The target was 40S ribosomal protein S7.

Target sequence: MSAAVKVLSANPTELELQVAQAFIDLEANSDLKAELRPLQFKSVKEIEVSGNKKAIVILVPVSLLSAYHKVQIRLTRELEKKFPDQHVVFLAERRILPKPARGSRLGQKRPKSRTLTAVHEKILDDLVFPTEIVGKRVRYCVGGNKIAKVLLDSKDSTNIDYKLETFQSIYQKLTGKQVVFEIPSKTL

Starting antibody Fv: VH: QVHLVQSGAEVKKPGASVKVSCKASGYTLTKHGIHWVRQAPGQRLEWMGWIFLKIGATRYSQKFQDRVTITRDTSASTAYMELSSLRSEDTAVYYCALNTRDDWSSGFDIWGQGTMVTVSS VL: DIVMTQSPDSLAVSLGERATINCKSSQNPYIFILGKNVLAWYQQKPGQPPKLLFYWASTRASGVPDRFSGSGSGTDFTLTISSLQAEDVAVYYCHQEGEGSLTFGGGTKVEIK

A model of the two together, with the target as the first chain:
């Protein structure tokens, strides 16, 4: 089976094909063949994060997100073994539709799920899976900057607690917004 | 600098196959695959598929997947496109094309000169 | 597949006048992680391969004259030649590199009136 079947991008990069090959290898050599078989991804981006570390961001179709969730913990660990010194992060691709012009008479309205705010909130959910967000607080700093404090459920937090700085960097790069992730039981 | 040089024009009968070559000098400096695109007279460009010379991975468009095979000779830095069961509507100029820029950039900045394939009885 | 629809099919413009070519994509080619529309424009003269004019909808390729501009967002994109020159007589194609396959518009032939 060609690795090309795993990547949906029409003109993939070498990194995307390397990730695709890793999916094929895991499908062939693990007990998760049935769960990995239908999985495909759209693209891969390498993002620099703090401390000269890099993250591999795998962009997946929203339609496959539930299937990814069934295997994501193990898939993440296996991919991090194949790409040492890099964190692996899954995000679903969601389109952001422009805000309608003021006074527009067009009959078509954009769904709220396609707004900038809604997509940015879903990025937070994707980053921290399988951990759940239990609260958000906004801290207003001198100079008018906002920092969102995102509180995570301590249940299952050990699966992602080593990547909190990476998630913060990715969110900043994708949205321009500052966020701090906290796990309350770990901070006490 | 990357250059793509294709094999010469071919005349074929219906039912035959054609194999067009595309030699890529300087290809090892790029991160993208070599694409095959055809253009029938007066028609739009049609993407057929791609290959990575180093890795050998391929993808074919749904329209051509049953009749096209894209192969490589890595030591010669050459890609080949073979189209089988030729019909008169396969008469076209066949191009190879490449994106030589950074990851995730779009568009083909380097094109072969084209290979005219004529299918006539 | 994503359908690319160009208009007009042909366009006759006097030398020095503005030529405007439209391209509509059946799906938004925006990639949020890049912050870019993955759409390209090509110029093709008879007997020649296509020449890349723009990528990411509005980013000028090397060697493309300033009179050319690319713009647009959502599903609607425009190539504009602000002052047509004799050498600009060609067929122009839009192109997207979305999921699964690459698709091209039907082309717009630009001629001198």
């Amino acid at each position: 089976m060609s690795a090309a079947v795993k990547v949906l991008s029409a003109n993939p990069t070498e990194l995307e094909l390397q990730v695709a090959q890793a999916f094929i290898d895991l499908e062939a050599n693990s007990d998760l063949k049935a769960e990995l078989r239908p999985l495909q991804f759209k693209s891969v981006k390498e993002i620099e994060v703090s401390g000269n570390k890099k993250a591999i961001v795998i962009l997946v179709p929203v339609s496959l997100l539930s299937a990814y969730h069934k295997v994501q913990i193990r898939l993440t660990r296996e991919l991090e073994k194949k790409f040492p010194d890099q964190h692996v992060v899954f995000l679903a691709e969601r389109r952001i539709l422009p805000k309608p012009a003021r006074g527009s008479r067009l009959g078509q309205k954009r769904p709220k799920s396609r707004t900038l705010t809604a997509v940015h909130e879903k990025i937070l959910d994707d980053l921290v899976f399988p951990t759940e967000i239990v609260g958000k607080r906004v801290r207003y700093c001198v100079g008018g900057n906002k920092i969102a404090k995102v509180l995570l459920d301590s249940k299952d937090s050990t699966n992602i607690d080593y990547k909190l700085e990476t998630f913060q960097s990715i969110y900043q790069k994708l949205t321009g917004k500052q966020v701090v992730f906290e796990i309350p039981s770990k901070t006490l | 600098q990357v250059h793509l040089v294709q094999s010469g024009a071919e005349v074929k009968k219906p039912g035959a196959s054609v194999k067009v070559s595309c030699k890529a000098s300087g290809y090892t400096l790029t991160k993208h695959g070599i694409h095959w695109v055809r253009q029938a007279p007066g028609q739009r460009l049609e993407w057929m598929g791609w290959i990575f010379l180093k890795i050998g991975a391929t993808r074919y468009s749904q329209k051509f997947q049953d009749r096209v095979t894209i192969t490589r000779d890595t030591s010669a830095s050459t890609a080949y496109m073979e189209l089988s069961s030729l019909r008169s509507e396969d008469t076209a100029v066949y191009y190879c094309a490449l994106n030589t820029r950074d990851d995730w950039s779009s568009g083909f900045d380097i094109w072969g000169q084209g290979t005219m394939v004529t299918v006539s009885s | 597949d994503i359908v690319m629809t160009q208009s007009p099919d042909s366009l006759a413009v006097s030398l020095g006048e503005r030529a405007t070519i439209n391209c509509k994509s059946s799906q938004n080619p925006y990639i949020f992680i890049l912050g870019k529309n993955v759409l390209a424009w090509y110029q093709q003269k008879p007997g020649q391969p296509p020449k890349l004019l723009f990528y990411w909808a509005s980013t000028r390729a090397s060697g493309v004259p300033d009179r050319f501009s690319g713009s647009g967002s959502g599903t609607d994109f425009t190539l504009t030649i602000s002052s047509l020159q004799a050498e600009d007589v060609a067929v122009y194609y839009c192109h997207q590199e979305g999921e699964g396959s690459l698709t091209f518009g039907g082309g717009t032939k630009v001629e001198i009136k």

Every structure and every effect on binding described here was computed, and none was measured.

The first trial made the light-chain mutation p.Ile31Leu (numbering runs sequentially along each chain). This CDR-L1 isoleucine only grazed the target's Glu93. The mutant ranked lower than the starting design, which remained the reference, the best design so far. With leucine, the antibody could not be placed reliably on the target, an effect that the faint original contact did not explain.

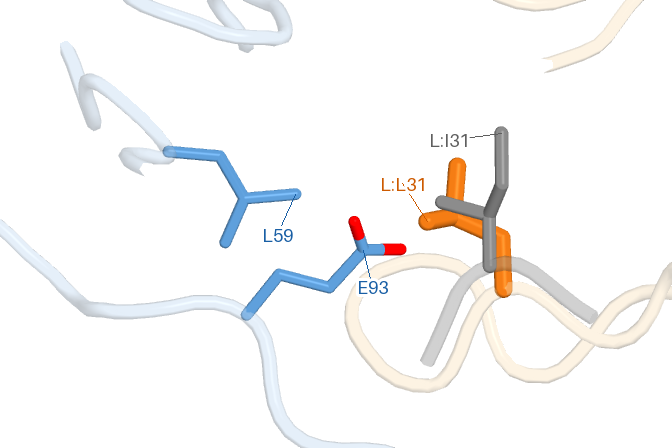
Light-chain p.Ile31Leu, with the old side chain in gray, the new one in orange, and target residues Leu59 and Glu93 in blue. Dashes in these pictures mark polar contacts in a single prediction; the text goes by what most predictions agree on, which may be fewer bonds.

The second trial paired heavy-chain p.His32Arg in CDR-H1 with light-chain p.Ile33Phe in CDR-L1. The histidine had rested against target Asn11, and the isoleucine against target Lys45, Val57 and Leu174. The modelled interaction got much stronger, and the double mutant became the reference. The arginine merely brushed target Asn11, Pro12 and Thr13, while the phenylalanine kept the isoleucine's partners and added Ser43, Val44 and Leu59. Elsewhere, light-chain Glu99 stopped packing against target Lys42. A broad ring covering more of the target's strands was a plausible explanation, though this trial alone could not divide the credit.

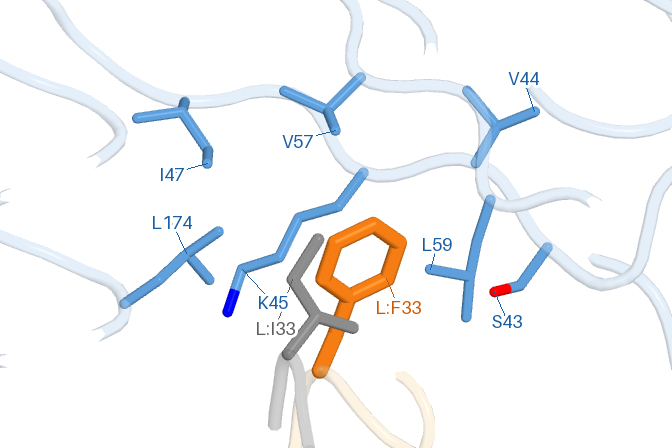
Light-chain p.Ile33Phe among target residues Ser43, Val44, Lys45, Val57, Leu59 and Leu174.

Next came heavy-chain p.Asp102Gly, at a CDR-H3 aspartate with no lasting contact to the target. It was predicted to be helpful and was carried forward. Glycine made no stable contact either, so any benefit was presumably indirect. Removing a charge or freeing the backbone may have helped the loop settle.

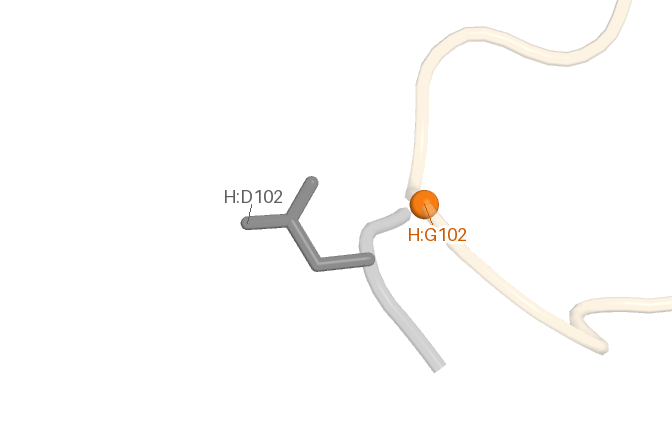
Heavy-chain p.Asp102Gly, with no target residue near enough to be drawn.

The fourth trial changed CDR-L3 with light-chain p.Glu97Met and p.Gly100Tyr. Glu97 had lain against target Asn11 and hydrogen-bonded to it, while Gly100 shared a backbone hydrogen bond with target Leu8. The calculation strongly disfavored the pair, and both were dropped. No dependable model of the complex emerged. Methionine is a poor substitute for a hydrogen-bonding carboxylate, and tyrosine might have crowded the loop, but either mutation could have been responsible.

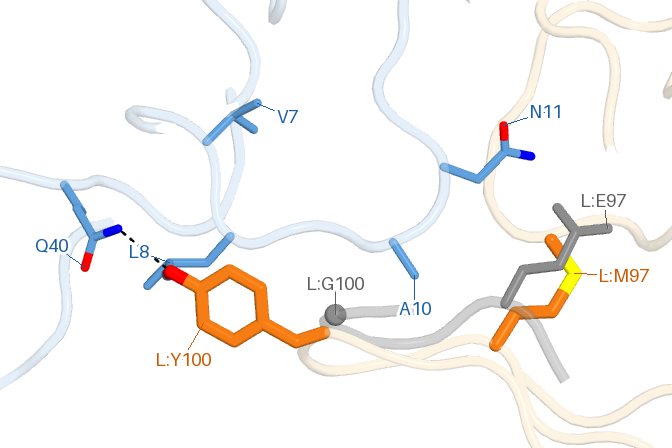
Light-chain p.Glu97Met and p.Gly100Tyr near target Val7, Leu8, Ala10, Asn11 and Gln40.

In the fifth trial, light-chain p.Phe32Tyr added a hydroxyl to a CDR-L1 ring that lay against target Leu59 and Glu93. The modelled interaction got weaker, so phenylalanine stayed. Tyrosine still reached Glu93 but no longer touched Leu59, which suggested that a more polar ring was less at home beside that hydrophobic side chain.

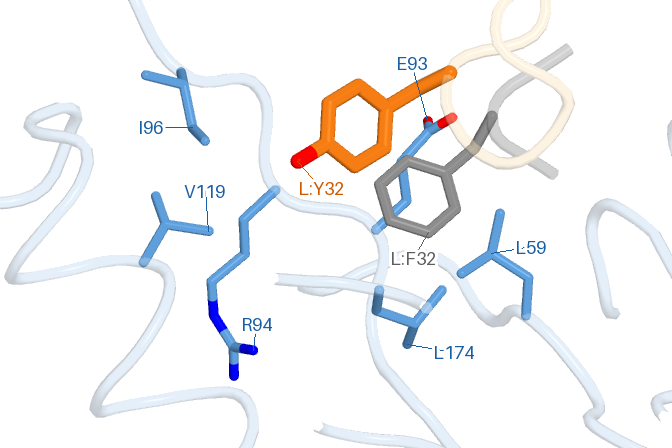
Light-chain p.Phe32Tyr with nearby target residues, including Leu59, Glu93 and Arg94.

The sixth trial combined heavy-chain p.Lys54Arg and p.Arg59Gly in CDR-H2. Lys54 had formed a salt bridge with target Glu14, and Arg59 had hydrogen-bonded to the target backbone at Ala4, Val7, Ser9 and Ala10. This design ranked far lower and was set aside. Its position on the target was too uncertain to read contacts from. Lysine to arginine preserves the charge, whereas glycine removes the whole side chain that had held the target's N-terminal stretch. That made the loss of Arg59 the likelier cause, although it was not tested alone.

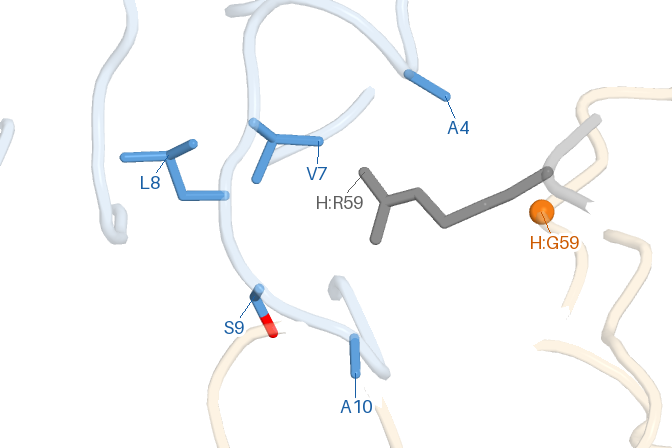
Heavy-chain p.Arg59Gly beside target Ala4, Val7, Leu8, Ser9 and Ala10.

Heavy-chain p.His35Arg in CDR-H1 and p.Phe52Gly in CDR-H2 followed together. His35 had made a hydrogen bond to target Asn11, and Phe52 had leaned on target Glu14 and Leu17. The combination was predicted to be very harmful, leaving the reference unchanged. The prediction gave no trustworthy binding arrangement. A long arginine may not have fitted where histidine met Asn11, and glycine probably left a gap in place of the ring, but the two effects could not be separated.

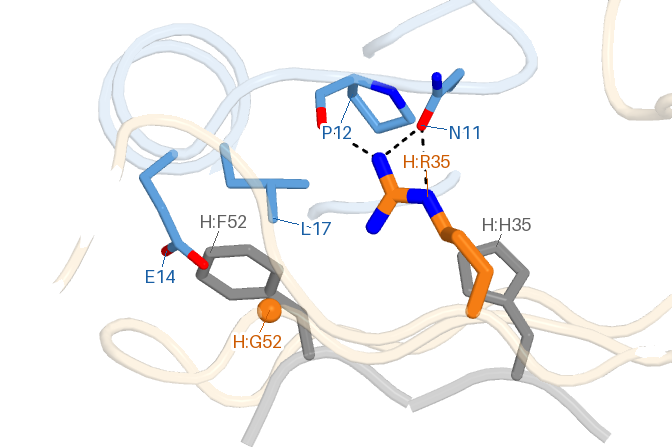
Heavy-chain p.His35Arg and p.Phe52Gly with target Asn11, Pro12, Glu14 and Leu17.

The eighth trial made light-chain p.Gly100Arg, at the CDR-L3 glycine whose backbone bonded to that of target Leu8. The calculation favored it, and it joined the reference. Arginine kept the same backbone bond and gained no new partner, but neighboring light-chain Glu99 no longer sat close to the like charge of target Glu93. Relief of that repulsion may have been the benefit. The position evidently did not require glycine.

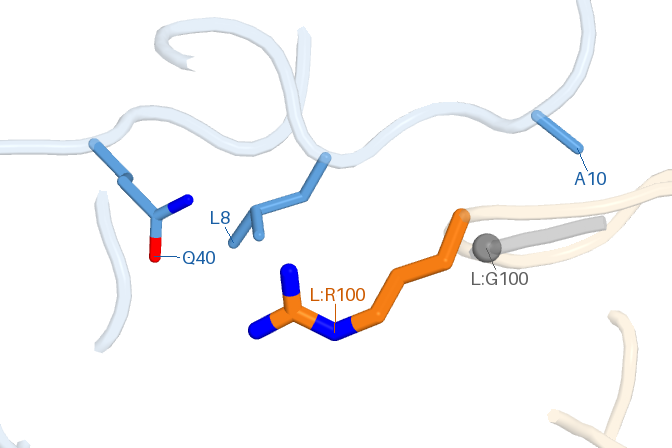
Light-chain p.Gly100Arg near target Leu8, Ala10 and Gln40.

The ninth trial tested heavy-chain p.Phe52Leu, replacing the CDR-H2 ring that covered target Glu14 and Leu17. The modelled interaction got much weaker, and the mutation was not kept. Leucine made only glancing contact with Leu17. Heavy-chain Lys31 picked up packing against target Glu14, but heavy-chain Ile55 lost target Leu17, and heavy-chain Trp104 lost its hydrogen bond to target Glu16 and its packing against Lys45. Hydrophobicity alone seemed insufficient here: the ring's size and flat shape probably helped seat the surrounding loops too.

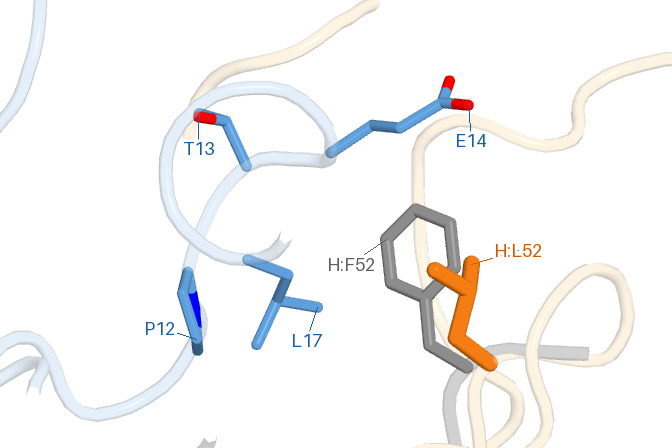
Heavy-chain p.Phe52Leu alongside target Pro12, Thr13, Glu14 and Leu17.

In the tenth trial, light-chain p.Phe33Asp put a carboxylate in place of the ring spanning target Ser43, Val44, Lys45, Val57 and Leu59. It ranked far lower than the reference and was discarded. The complex could no longer be modelled with confidence. A short, charged side chain would cover little of this largely nonpolar patch and would be costly to strip of water, even with Lys45 nearby.

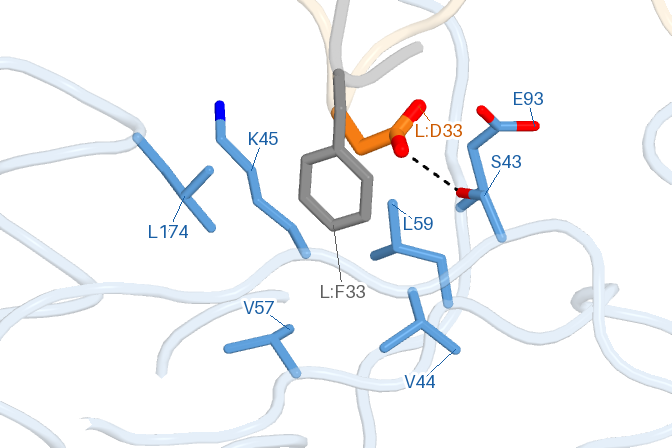
Light-chain p.Phe33Asp amid target residues including Ser43, Val44, Lys45, Val57 and Leu59.

The eleventh trial made light-chain p.Phe32His, at the adjacent ring that touched target Leu59 and Glu93. This was strongly disfavored by the calculation, so the reference stood. Histidine retained both partners, and the heavy chain even gained a backbone hydrogen bond from Lys31 to target Glu14 and packing from Phe52 to target Thr13. However, light-chain Glu99 was again close to target Glu93. The contacts did not fully explain so large a drop, but as with tyrosine, a more polar ring appeared to suit this site poorly.

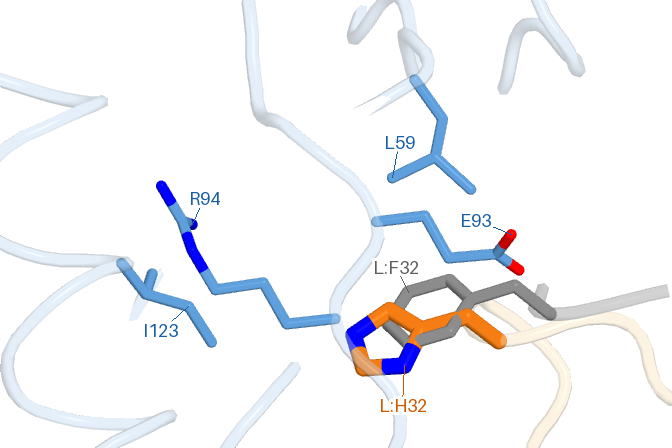
Light-chain p.Phe32His with target Leu59, Glu93, Arg94 and Ile123.

The twelfth trial introduced light-chain p.Ile31His, where the CDR-L1 isoleucine had no consistent target partner in the reference. The modelled interaction got stronger, and histidine was adopted. It formed a hydrogen bond to target Ser43, and heavy-chain Trp104 gained one to the same serine. Histidine probably took advantage of a polar partner that neither the isoleucine nor the leucine side chain could bond to.

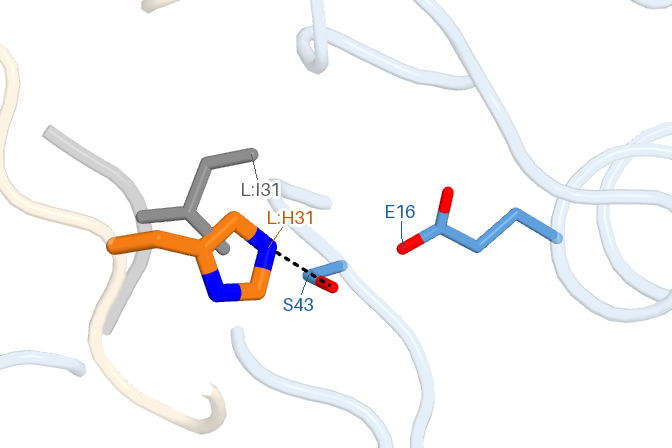
Light-chain p.Ile31His near target Glu16 and Ser43.

Heavy-chain p.Arg32His then restored the starting residue at this CDR-H1 position, where the arginine by now hydrogen-bonded to the backbone of target Asn11. The reversal was predicted to be harmless but brought no gain, so arginine stayed. Histidine had no persistent target contact, which implied that the arginine's bond was worth little and that the second trial's gain had come mainly from light-chain Phe33.

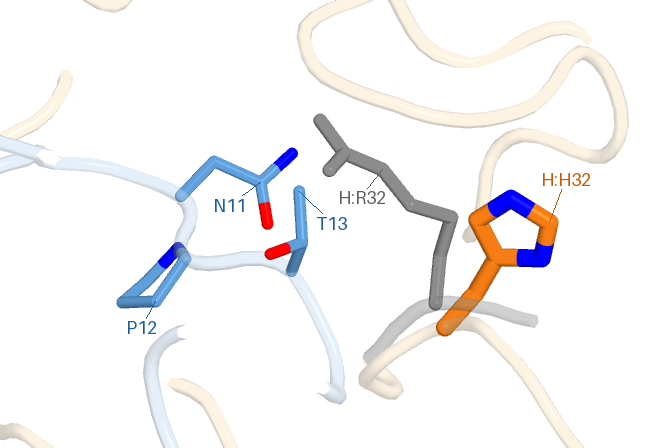
Heavy-chain p.Arg32His beside target Asn11, Pro12 and Thr13.

The fourteenth trial, heavy-chain p.Arg32Lys, exchanged the same Asn11-bonded arginine for another positive residue. It ranked about level with the reference and was not taken up. Lysine also failed to hold a target contact, further suggesting that little depended on this side chain.

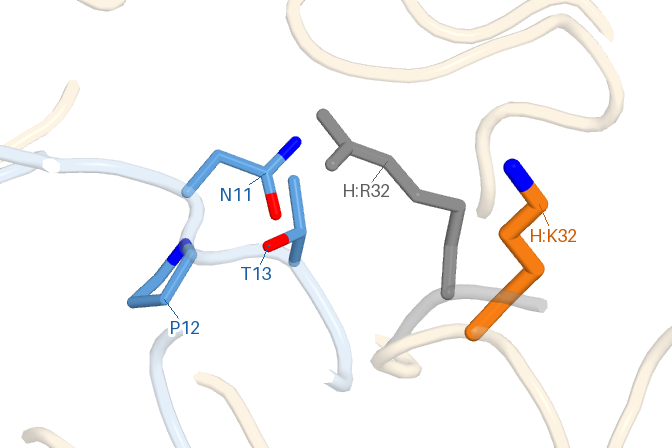
Heavy-chain p.Arg32Lys with target Asn11, Pro12 and Thr13.

The fifteenth trial joined heavy-chain p.Asn99Arg in CDR-H3 with light-chain p.Phe33Ile. The asparagine had no regular contact with the target, whereas the phenylalanine lay across target Ser43, Val44, Lys45, Val57 and Leu59. Together the mutations were predicted to be very harmful, and neither was retained. The arginine packed against target Asn11 and bonded to its backbone, while the isoleucine touched target Lys45, Leu59 and Leu174. In the heavy chain, Phe52 traded target Glu14 for Pro12 and Trp104 gained packing against target Glu16 and Ser43, but Trp50 lost target Leu17 and Lys54 lost its salt bridge. Either a disturbance from the arginine or the missing ring could have accounted for the result.

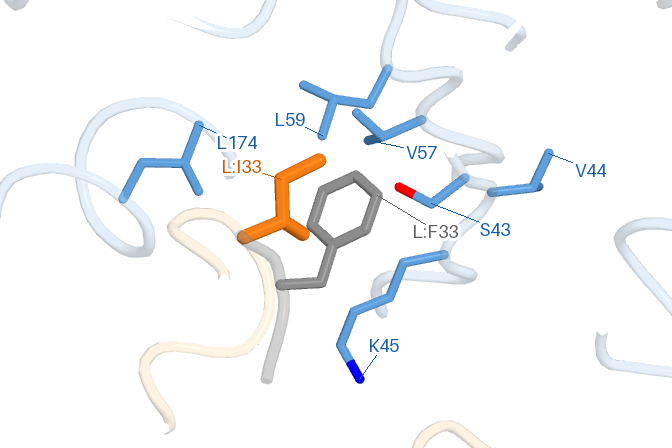
Light-chain p.Phe33Ile among target Ser43, Val44, Lys45, Val57, Leu59 and Leu174.

The sixteenth trial made light-chain p.Phe33Ile alone, removing the ring from that same patch of target strands. The design ranked far lower, so Phe33 was kept. Isoleucine reached target Lys45, Val57, Leu59 and Leu174 but not Ser43 or Val44. Light-chain Phe32, Leu34 and Glu97 gained packing against target Ile123, Lys45 and Asn11, respectively. Meanwhile, heavy-chain Arg59 lost its bond to target Ala10, and heavy-chain Trp104 lost its packing against target Thr13 and its bond to Ser43. This mutation was thus sufficient for a large predicted loss, probably because a branched side chain could not match the ring's reach.

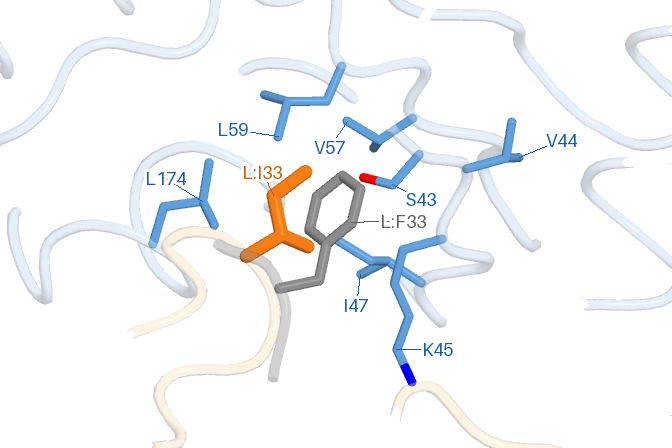
Light-chain p.Phe33Ile with target Ser43, Val44, Lys45, Ile47, Val57, Leu59 and Leu174.

The seventeenth trial combined heavy-chain p.Asp103Glu in CDR-H3 with light-chain p.Arg100His in CDR-L3. The aspartate had rested on target Thr13, and the arginine had made the backbone bond to target Leu8. The modelled interaction was essentially unchanged, and the reference was kept. Both new residues preserved those contacts, presumably because glutamate resembles aspartate and a backbone bond can be made with many different side chains.

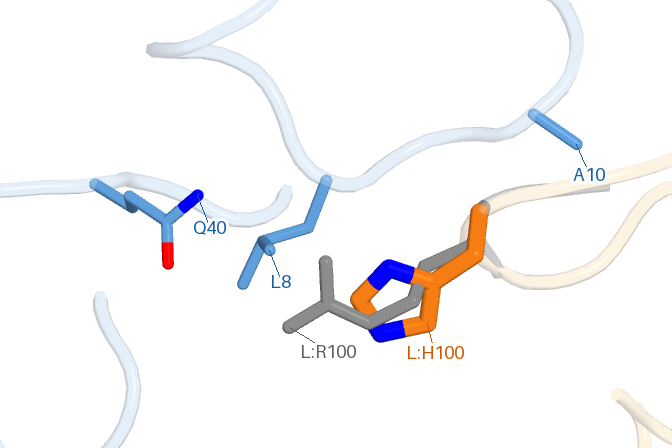
Light-chain p.Arg100His near target Leu8, Ala10 and Gln40.

The best design overall was the reference established in the twelfth trial. It carried heavy-chain p.His32Arg and p.Asp102Gly with light-chain p.Ile31His, p.Ile33Phe and p.Gly100Arg. It ranked far higher than the starting design, and its interface was predicted with confidence.

Final sequence: VH: QVHLVQSGAEVKKPGASVKVSCKASGYTLTKRGIHWVRQAPGQRLEWMGWIFLKIGATRYSQKFQDRVTITRDTSASTAYMELSSLRSEDTAVYYCALNTRGDWSSGFDIWGQGTMVTVSS VL: DIVMTQSPDSLAVSLGERATINCKSSQNPYHFFLGKNVLAWYQQKPGQPPKLLFYWASTRASGVPDRFSGSGSGTDFTLTISSLQAEDVAVYYCHQEGERSLTFGGGTKVEIK

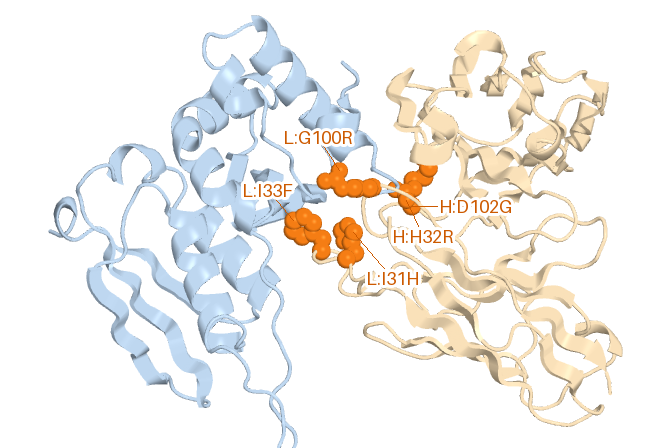
The whole final complex, with the target in pale blue, the antibody in pale orange, and side chains that differ from the start as orange spheres.

Against this target, the predictions most clearly favored phenylalanine at three positions: light-chain 33 across the target strands bearing Ser43 to Lys45, Val57 and Leu59; light-chain 32 against target Leu59 and Glu93; and heavy-chain 52 against target Glu14 and Leu17. The replacements to avoid were aliphatic or acidic residues at light-chain 33, more polar rings at light-chain 32, and smaller side chains at heavy-chain 52.

Around those rings, the predictions favored a hydrogen-bonding histidine at light-chain 31, facing target Ser43. They also favored designs that kept the polar network on the target's N-terminal stretch: heavy-chain Arg59 along its backbone, heavy-chain His35 and light-chain Glu97 at Asn11, and heavy-chain Lys54 at Glu14. Those residues were changed only in pairs, so their individual importance remained uncertain. Glycine was preferred to aspartate at heavy-chain 102, and arginine to glycine at light-chain 100, where histidine did about as well in a paired trial. Heavy-chain 32 was forgiving, accepting arginine, histidine or lysine with little predicted difference.